The binder covers a patch on a DUF2188 domain-containing protein from Rhodococcus that centres on a turn between two strands. Neighbouring strands and loops lie around this turn, and the start of a helix borders one side. The binder is an antibody Fv, altered here one swap at a time. All effects on binding, like the structures behind them, are computed estimates that experiments would have to confirm.

Target sequence: MPAGDVETFHQDGSWHNRIEGSSDLLGTYPTREEAVAAGRDEARRRKVEHLVHNLDGTIGERNTYGHDPRDIPG

Starting Fv: VH: QVQLVQSGAEVKKPGASVKVSCKASGYTLSRHAIHWVRQAPGQGLEWMGWINPAEGLTNYAQKVQGRVTMTADTSTSTAYMDLRSLRSDDTAVYYCARLDPQIRLDVWGQGTTVTVSS VL: DIVMTQTPLSLSVTPGQPASISCKSSQSVKNLFGTTKLYWYLQKPGQPPQLLIYEVSKRFSGVPDRFSGSGSGTDFTLKISRVEAEDVGIYYCMQSANNTATFGQGTKVEIK

Structure prediction before any mutation:
Amino acid sequence: MPAGDVETFHQDGSWHNRIEGSSDLLGTYPTREEAVAAGRDEARRRKVEHLVHNLDGTIGERNTYGHDPRDIPG
Amino acid sequence: QVQLVQSGAEVKKPGASVKVSCKASGYTLSRHAIHWVRQAPGQGLEWMGWINPAEGLTNYAQKVQGRVTMTADTSTSTAYMDLRSLRSDDTAVYYCARLDPQIRLDVWGQGTTVTVSS
Amino acid sequence: DIVMTQTPLSLSVTPGQPASISCKSSQSVKNLFGTTKLYWYLQKPGQPPQLLIYEVSKRFSGVPDRFSGSGSGTDFTLKISRVEAEDVGIYYCMQSANNTATFGQGTKVEIK
Repeated sequence: MPAGDVETFHQDGSWHNRIEGSSDLLGTYPTREEAVAAGRDEARRRKVEHLVHNLDGTIGERNTYGHDPRDIPG
Repeated sequence: QVQLVQSGAEVKKPGASVKVSCKASGYTLSRHAIHWVRQAPGQGLEWMGWINPAEGLTNYAQKVQGRVTMTADTSTSTAYMDLRSLRSDDTAVYYCARLDPQIRLDVWGQGTTVTVSS
Repeated sequence: DIVMTQTPLSLSVTPGQPASISCKSSQSVKNLFGTTKLYWYLQKPGQPPQLLIYEVSKRFSGVPDRFSGSGSGTDFTLKISRVEAEDVGIYYCMQSANNTATFGQGTKVEIK
């Protein structure tokens, strides 16, 4: 099953968050800062990676939240 | 009720400029991009560009690049399209439209007729 | 730039009969995430355009089910299963895959 990472990206004048593999948007925001903040919160809740795309579509940031704790029991 | 209300018709001479306003109500202007689309008499729709009102980012169609400026004033909830160095082929109805991230241009203004004639 | 080509440019339909409009793009209209950004608008006489179909086949709220969209790759179709008098106007396909928008030339639908 895919991890369902959270992606923040820009399209046609707005910033958006989505779950990787989904066509539906989690949210739309007027600024990069707001979108990244909301995307980070969602990725943290879902314990997945957060990918932030540059305006040209390339990945500019990748942040990991809640990785598998098997290396640290408890 | 989400609404975009545009300024009234304009008659201009070649070489002049026109500034069309688009007042948003029923939502916060800064939360959605505004696209501008024009339609010459008897012709199809032609996209002109968009503005992100929160960040001031713009993207213009190549045909009008260098002659157009799109701005927004969030304090008055109004977007503007300023087209300079007008030519007779700029005669058109100019529409503003709000971007919805899923359904795209979901709300359109009523249109502003701009006539450029000698 | 992506060119959108509609056929026919004009269509005269007997009331109650079906109509079909083709839209062909010069290249893929998928965005970076694989979503096909293809839309259909209707412009009724004297009105601004209104959305009918988004993302190829999804009907916008309030659009009657006699309107349907289909297609894949670069070939897309809008169908009206039973044309009514209120359906007259100019139909446009639009793509928005790459932070720009491009409209087809329009198809004028009239009642005979």

Binder residues carry H: for the heavy chain or L: for the light chain, and residues without a prefix belong to the target. Numbering is sequential along each chain, not by an antibody scheme. Each candidate is compared with the parent sequence, meaning the best design up to that point.

In the starting model, loops from both chains surround the turn at Gln11, Asp12 and Gly13. CDR-H1 and CDR-H2 also reach Pro30 and the helix, while CDR-L1 lies over the strands near Phe9.

## Candidate 1: H:Q102K

With H:Q102K in CDR-H3, the modelled interaction gets much stronger. H:Gln102 only grazes Leu25, and the lysine has no lasting contact with the target, so the gain is probably indirect.

Around it, the backbone of H:Pro101 gains a hydrogen bond to Thr28, H:Ile103 meets Gln11, and H:His35 settles against Asp12. Meanwhile H:Arg104 leaves Asp12, losing its salt bridge, and H:Asn52 fits less closely against Gly13. The loop may sit better overall, though the contacts do not show why lysine would cause this. The swap joins the parent sequence.

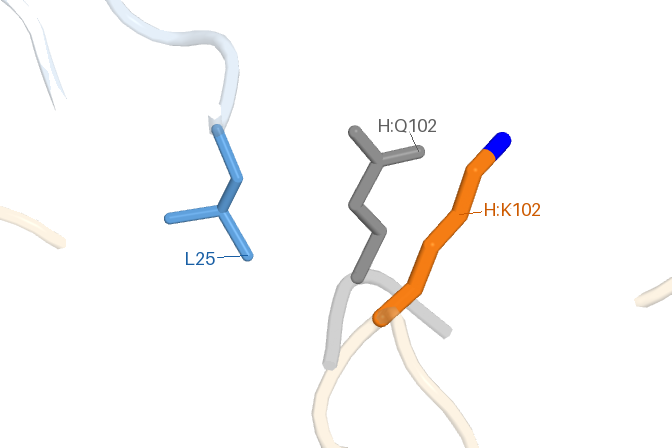
H:Q102K beside Leu25, with the old side chain in gray, the new one in orange and target residues in blue. The close-ups each come from a single predicted structure, whose polar contacts are dashed; a bond that most other predictions lack is treated as absent in the text.

## Candidate 2: H:S30R

The CDR-H1 swap H:S30R is expected to reduce affinity sharply. Where the serine brushes Pro30, the arginine rests against it and forms a salt bridge with Glu34 on the helix.

These contacts come at the expense of the neighbouring H:Arg31, which loses both. H:Leu57 gains contact with His10, but the hydrogen bond from H:Pro101 to Thr28 disappears. The added arginine seems to take over an existing role while disturbing nearby loops. Serine stays.

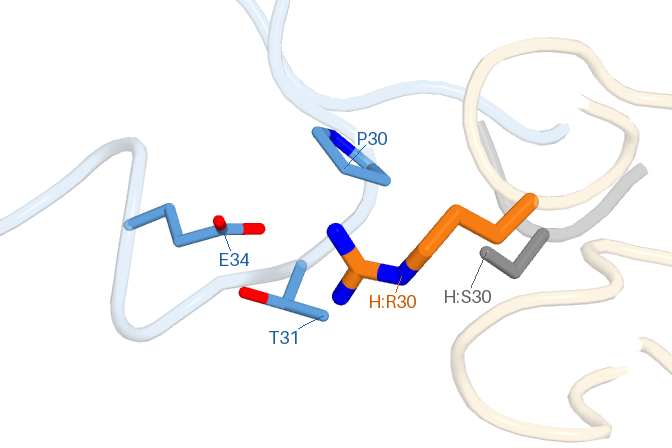
H:S30R with target residues Pro30, Thr31 and Glu34.

## Candidate 3: H:L99R

H:L99R, at the base of CDR-H3, leaves the Fv far less likely to bind, by the model. The leucine lies against Asp12 in the central turn. With arginine, the model cannot place the binder reliably, so there are no new contacts to interpret. A long, charged side chain may be hard to accommodate here, even next to an acidic residue. The swap is dropped.

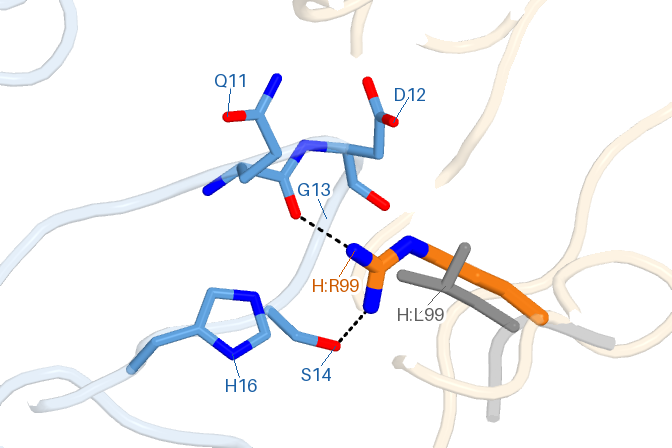
H:L99R with Gln11, Asp12, Gly13, Ser14 and His16 of the target.

## Candidate 4: L:N31D

After L:N31D in CDR-L1, the modelled interaction gets much weaker. Asparagine and aspartate both hydrogen-bond to Gln11, so the direct contact does not explain the result.

The differences appear in the heavy chain. H:Arg31 leaves Pro30 and Glu34 for the backbone of Thr28, and H:His35 loses its close fit with Asp12, although H:Asn52 and H:Pro101 gain contact with Gly13 and His16, respectively. One possible cost is bringing a negative charge near a turn that already carries Asp12. The parent sequence keeps asparagine.

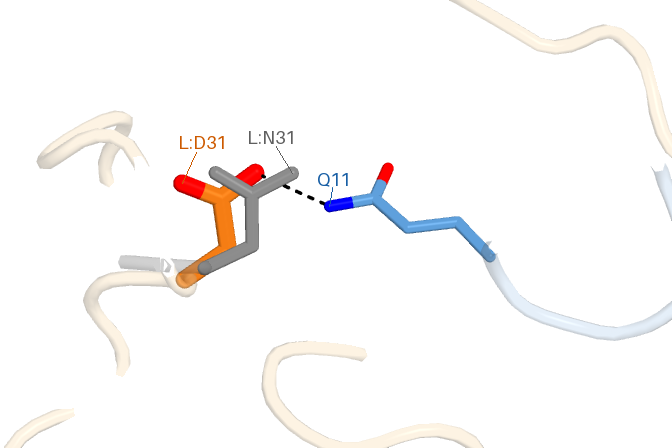
L:N31D next to target residue Gln11.

## Candidate 5: L:K37L

L:K37L, also in CDR-L1, is expected to reduce affinity substantially. The lysine lies alongside Gln11, which the shorter, branched leucine hardly reaches.

H:Arg104 moves against Gln11, and contacts with Gly13 and His16 appear. However, the salt bridge from H:Arg31 to Glu34, the fit of H:His35 against Asp12 and the hydrogen bond from H:Pro101 to Thr28 are lost. The reach or charge of lysine may help organise both chains around the turn, and it is retained.

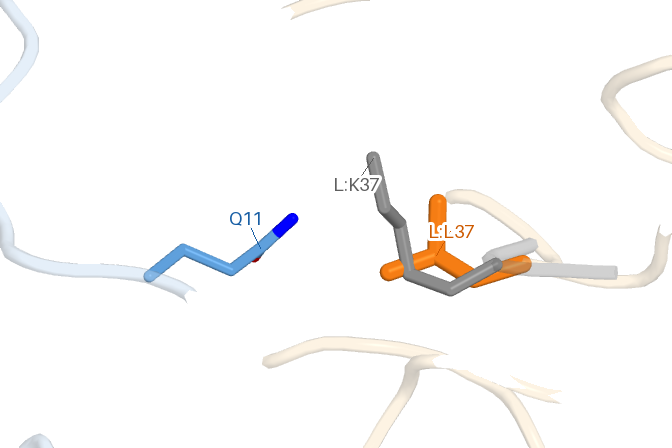
L:K37L and the target's Gln11.

## Candidate 6: L:F33R

By the model, an Fv with the CDR-L1 swap L:F33R is much less likely to bind. The phenylalanine ring sits on a surface formed by Glu7, Phe9, Arg18 and His53, whereas the arginine variant yields no dependable bound arrangement.

A flat, neutral ring probably suits this mix of aromatic and charged side chains. Arginine could in principle pair with Glu7, but it removes the ring and brings positive charge toward Arg18. Phenylalanine remains.

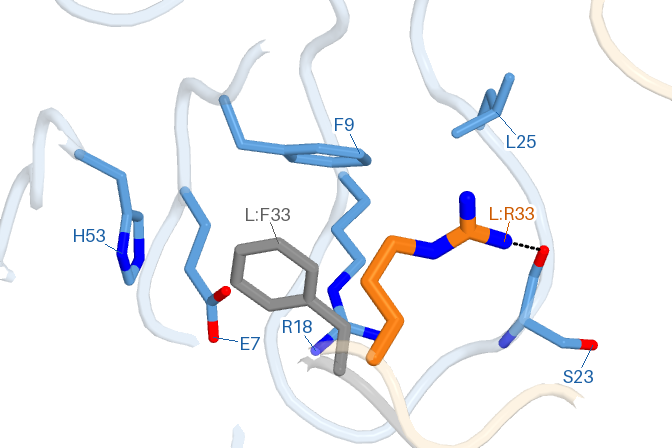
L:F33R among Glu7, Phe9, Arg18, Ser23, Leu25 and His53 of the target.

## Candidate 7: H:I103P

H:I103P in CDR-H3 is expected to enhance affinity. The isoleucine touches Gln11, Asp12, His16 and Leu25, and proline keeps only His16. Elsewhere, H:Leu99 gains contact with Gly13 and L:Asn99 forms a hydrogen bond to the backbone of His10.

Proline is compact and restricts the backbone, so it may hold CDR-H3 in a shape that lets other residues close around the turn. That would explain how a side chain can touch less of the target and still help. The parent sequence now carries H:Q102K/H:I103P.

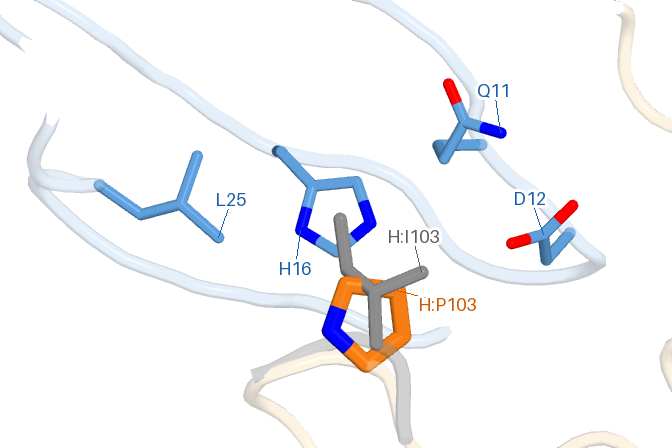
H:I103P with target residues Gln11, Asp12, His16 and Leu25.

## Candidate 8: L:S96D

The modelled interaction gets weaker with L:S96D in CDR-L3. The serine hydrogen-bonds to Asp12 and, through its backbone, to Gln11. Aspartate keeps the backbone bond but replaces the bond to Asp12 with a close approach between negative charges.

Repulsion is the likely cause. The surroundings loosen too, as H:Leu99 loses Gly13, L:Lys37 loses Gln11 and L:Asn99 loses its bond to His10. The swap is not carried forward.

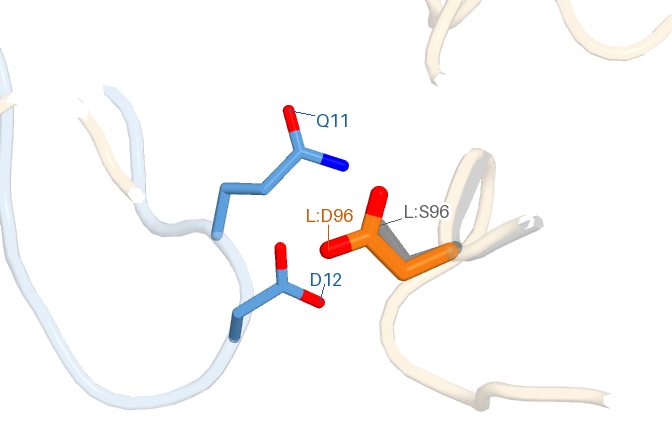
L:S96D beside the target's Gln11 and Asp12.

## Candidate 9: H:A54L

H:A54L in CDR-H2 makes the Fv less likely to bind, by the model. Alanine rests against Pro30, and leucine keeps that contact while extending to Thr31. Nothing is lost, so the contacts alone do not explain the decline. The loop may approach the target so closely here that extra bulk strains the fit. Alanine is kept.

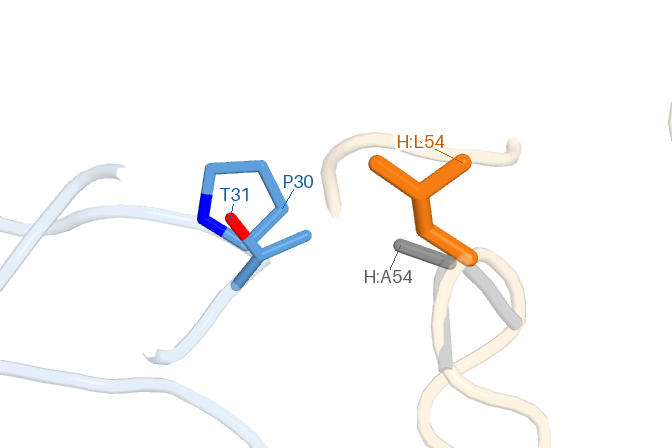
H:A54L with target residues Pro30 and Thr31.

## Candidate 10: H:N52H

H:N52H, another CDR-H2 swap, makes the modelled interaction far weaker. The asparagine hydrogen-bonds to the backbones of Gly13 and Pro30, bridging the turn and the loop before the helix.

Histidine retains these bonds and also presses against both residues. Its larger, rigid ring may crowd the gap or give poorer bond geometry, although the contacts themselves show no clear defect. The parent sequence is unchanged.

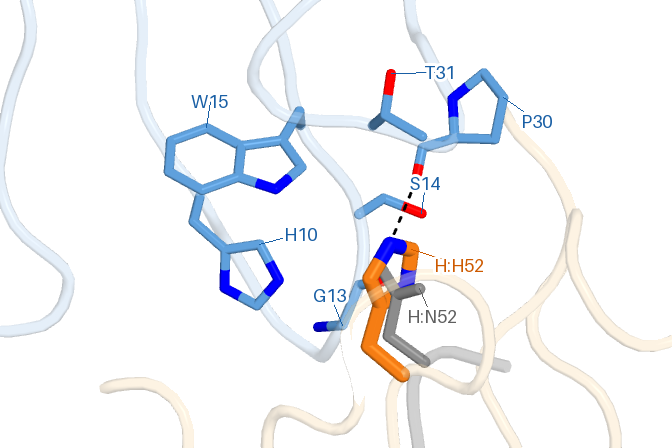
H:N52H with His10, Gly13, Ser14, Trp15, Pro30 and Thr31 of the target.

## Candidate 11: H:R31H

With H:R31H in CDR-H1, predicted affinity stays about the same. The arginine lies against Pro30 and forms a salt bridge with Glu34, while histidine only skims Pro30. The salt bridge therefore seems to add little, perhaps because water competes well for charges at the edge of an interface. With no clear gain, arginine stays.

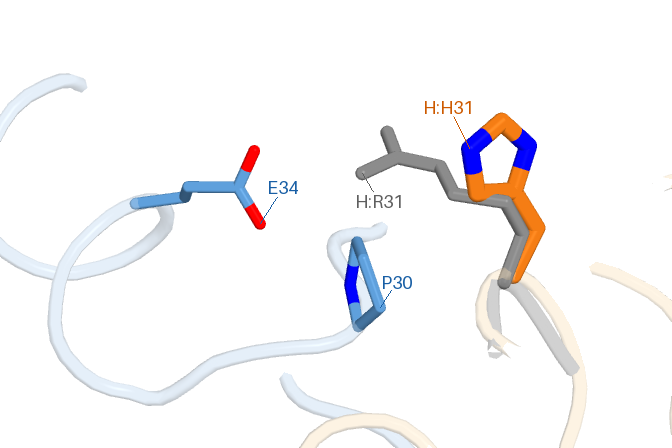
H:R31H near target residues Pro30 and Glu34.

## Candidate 12: H:R31N

At the same position, H:R31N leaves the Fv about as likely to bind, by the model. Asparagine also gives up the salt bridge to Glu34 and makes only glancing contact with Pro30. That two different replacements are tolerated supports the inference that the arginine's contacts are dispensable in this parent sequence. The swap is not adopted.

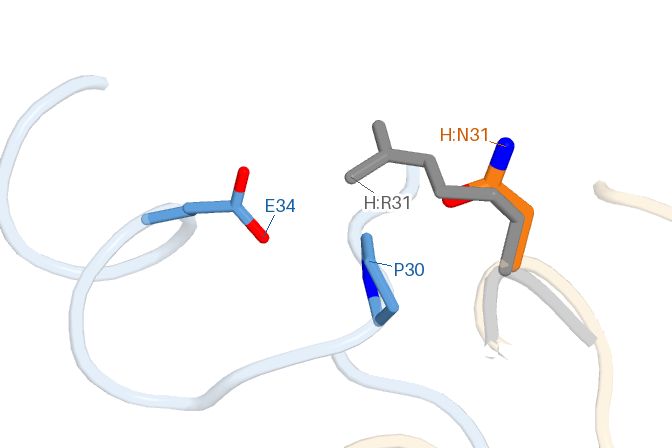
H:R31N near target residues Pro30 and Glu34.

## Candidate 13: H:L99K

H:L99K in CDR-H3 is expected to reduce affinity greatly. In the parent sequence, leucine fits against Asp12 and Gly13. Lysine keeps Asp12, loses Gly13, and hydrogen-bonds to His16 and the backbones of Gln11 and Asp12.

H:Asn52 and L:Asn31 draw closer to the turn, but L:Lys37 loses Gln11 and L:Asn99 loses its bond to His10. The new hydrogen bonds probably cannot repay the cost of stripping water from a charged group. Together with the arginine result, this suggests a site poorly suited to long, positive side chains. Leucine remains.

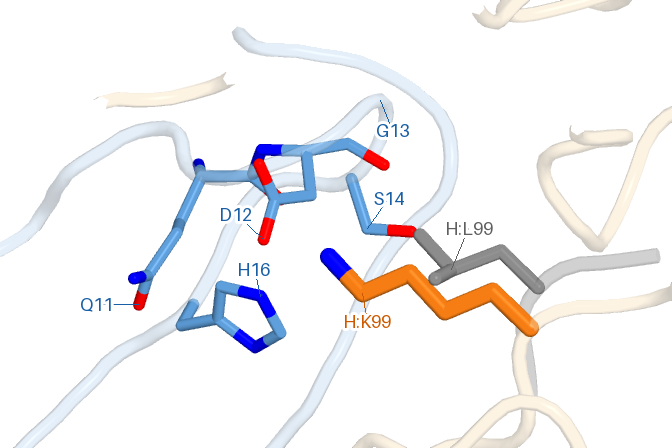
H:L99K with Gln11, Asp12, Gly13, Ser14 and His16 of the target.

## Candidate 14: H:P101V

After H:P101V in CDR-H3, the modelled interaction is essentially unchanged. Valine, like proline, lies against Thr28 and hydrogen-bonds to it through the backbone, so neither contact appears to need the proline ring.

Other changes seem to balance. H:Asn52 gains contact with Gly13 as H:Leu99 loses it, and L:Asn31 and L:Ala97 add contacts with Gln11 while L:Asn99 releases His10. The parent sequence keeps proline.

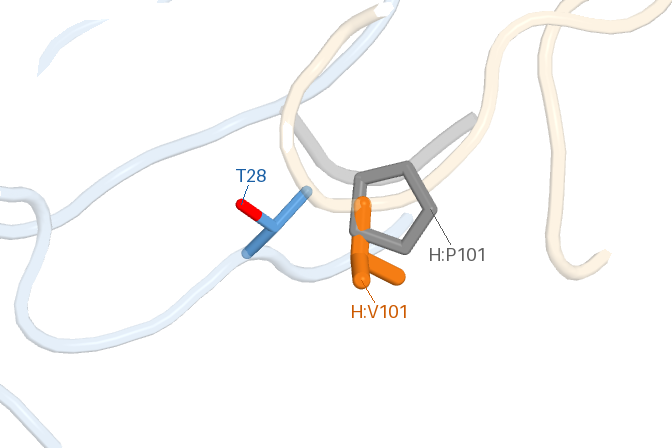
H:P101V beside the target's Thr28.

## Candidate 15: H:A54Y

H:A54Y in CDR-H2 makes binding much less likely, by the model. Tyrosine loses the alanine's contact with Pro30 and lies against Thr31 instead. The predicted penalty grows from leucine to the larger tyrosine, which fits the idea of limited room beside Pro30. The swap is discarded.

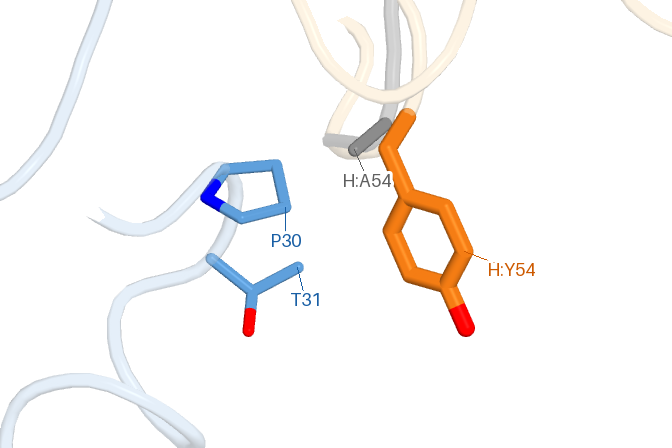
H:A54Y with target residues Pro30 and Thr31.

## Candidate 16: H:W50L

The CDR-H2 swap H:W50L is expected to have little effect on affinity. Tryptophan spans His10, Asp12 and Gly13. Leucine keeps Asp12 and Gly13 but no longer reaches His10, and the bond from L:Asn99 to that residue also goes. A smaller hydrophobic side chain that covers the tip of the turn appears sufficient, but it brings no advantage, so tryptophan stays.

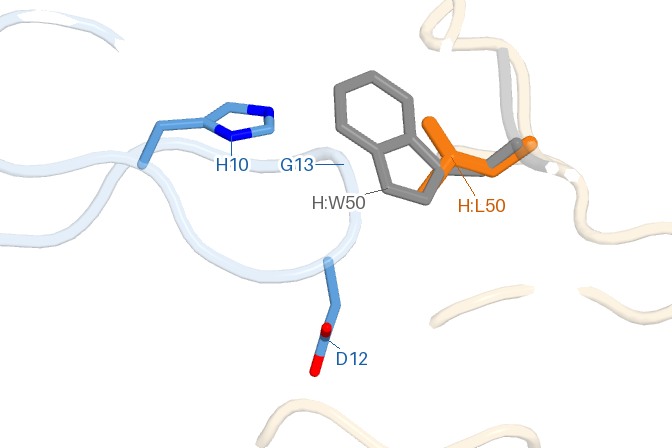
H:W50L with His10, Asp12 and Gly13 of the target.

## The resulting design

The best design overall carries H:Q102K/H:I103P. Its modelled interaction is much stronger than that of the starting Fv, and its interface is predicted with confidence.

Final Fv: VH: QVQLVQSGAEVKKPGASVKVSCKASGYTLSRHAIHWVRQAPGQGLEWMGWINPAEGLTNYAQKVQGRVTMTADTSTSTAYMDLRSLRSDDTAVYYCARLDPKPRLDVWGQGTTVTVSS VL: DIVMTQTPLSLSVTPGQPASISCKSSQSVKNLFGTTKLYWYLQKPGQPPQLLIYEVSKRFSGVPDRFSGSGSGTDFTLKISRVEAEDVGIYYCMQSANNTATFGQGTKVEIK

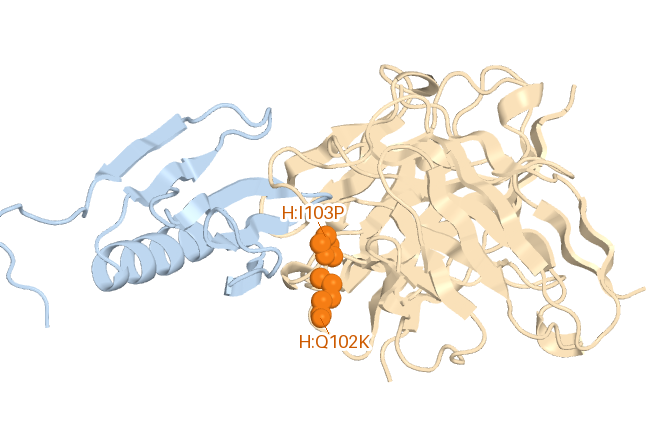
The whole final complex, with the target in pale blue, the binder in pale orange and the H:Q102K/H:I103P side chains as orange spheres.

## What this target wants from a binder

The predictions favor a close, largely uncharged fit around the turn from Gln11 to Gly13. H:Leu99 and H:Trp50 supply hydrophobic surface, with leucine an acceptable substitute for the tryptophan. H:His35, H:Asn52, L:Asn31, L:Ser96 and L:Asn99 supply hydrogen bonds, many to the target's backbone, and the long L:Lys37 flanks Gln11. On either side of the turn, the model prefers an aromatic ring at L:Phe33 and a small side chain at H:Ala54.

In CDR-H3, the predictions favor H:Lys102 and H:Pro103, apparently for their effect on how neighbouring residues sit. Proline or valine can serve at H:101, and histidine or asparagine can replace H:Arg31 despite the lost salt bridge.

The model disfavors long, positive side chains at H:99, aspartate at L:31 or L:96, leucine at L:37, arginine at H:30 or L:33, and added bulk at H:52 or H:54. Several of these create new contacts yet lower predicted affinity, so an extra contact seems worth having only when its size and charge suit the site.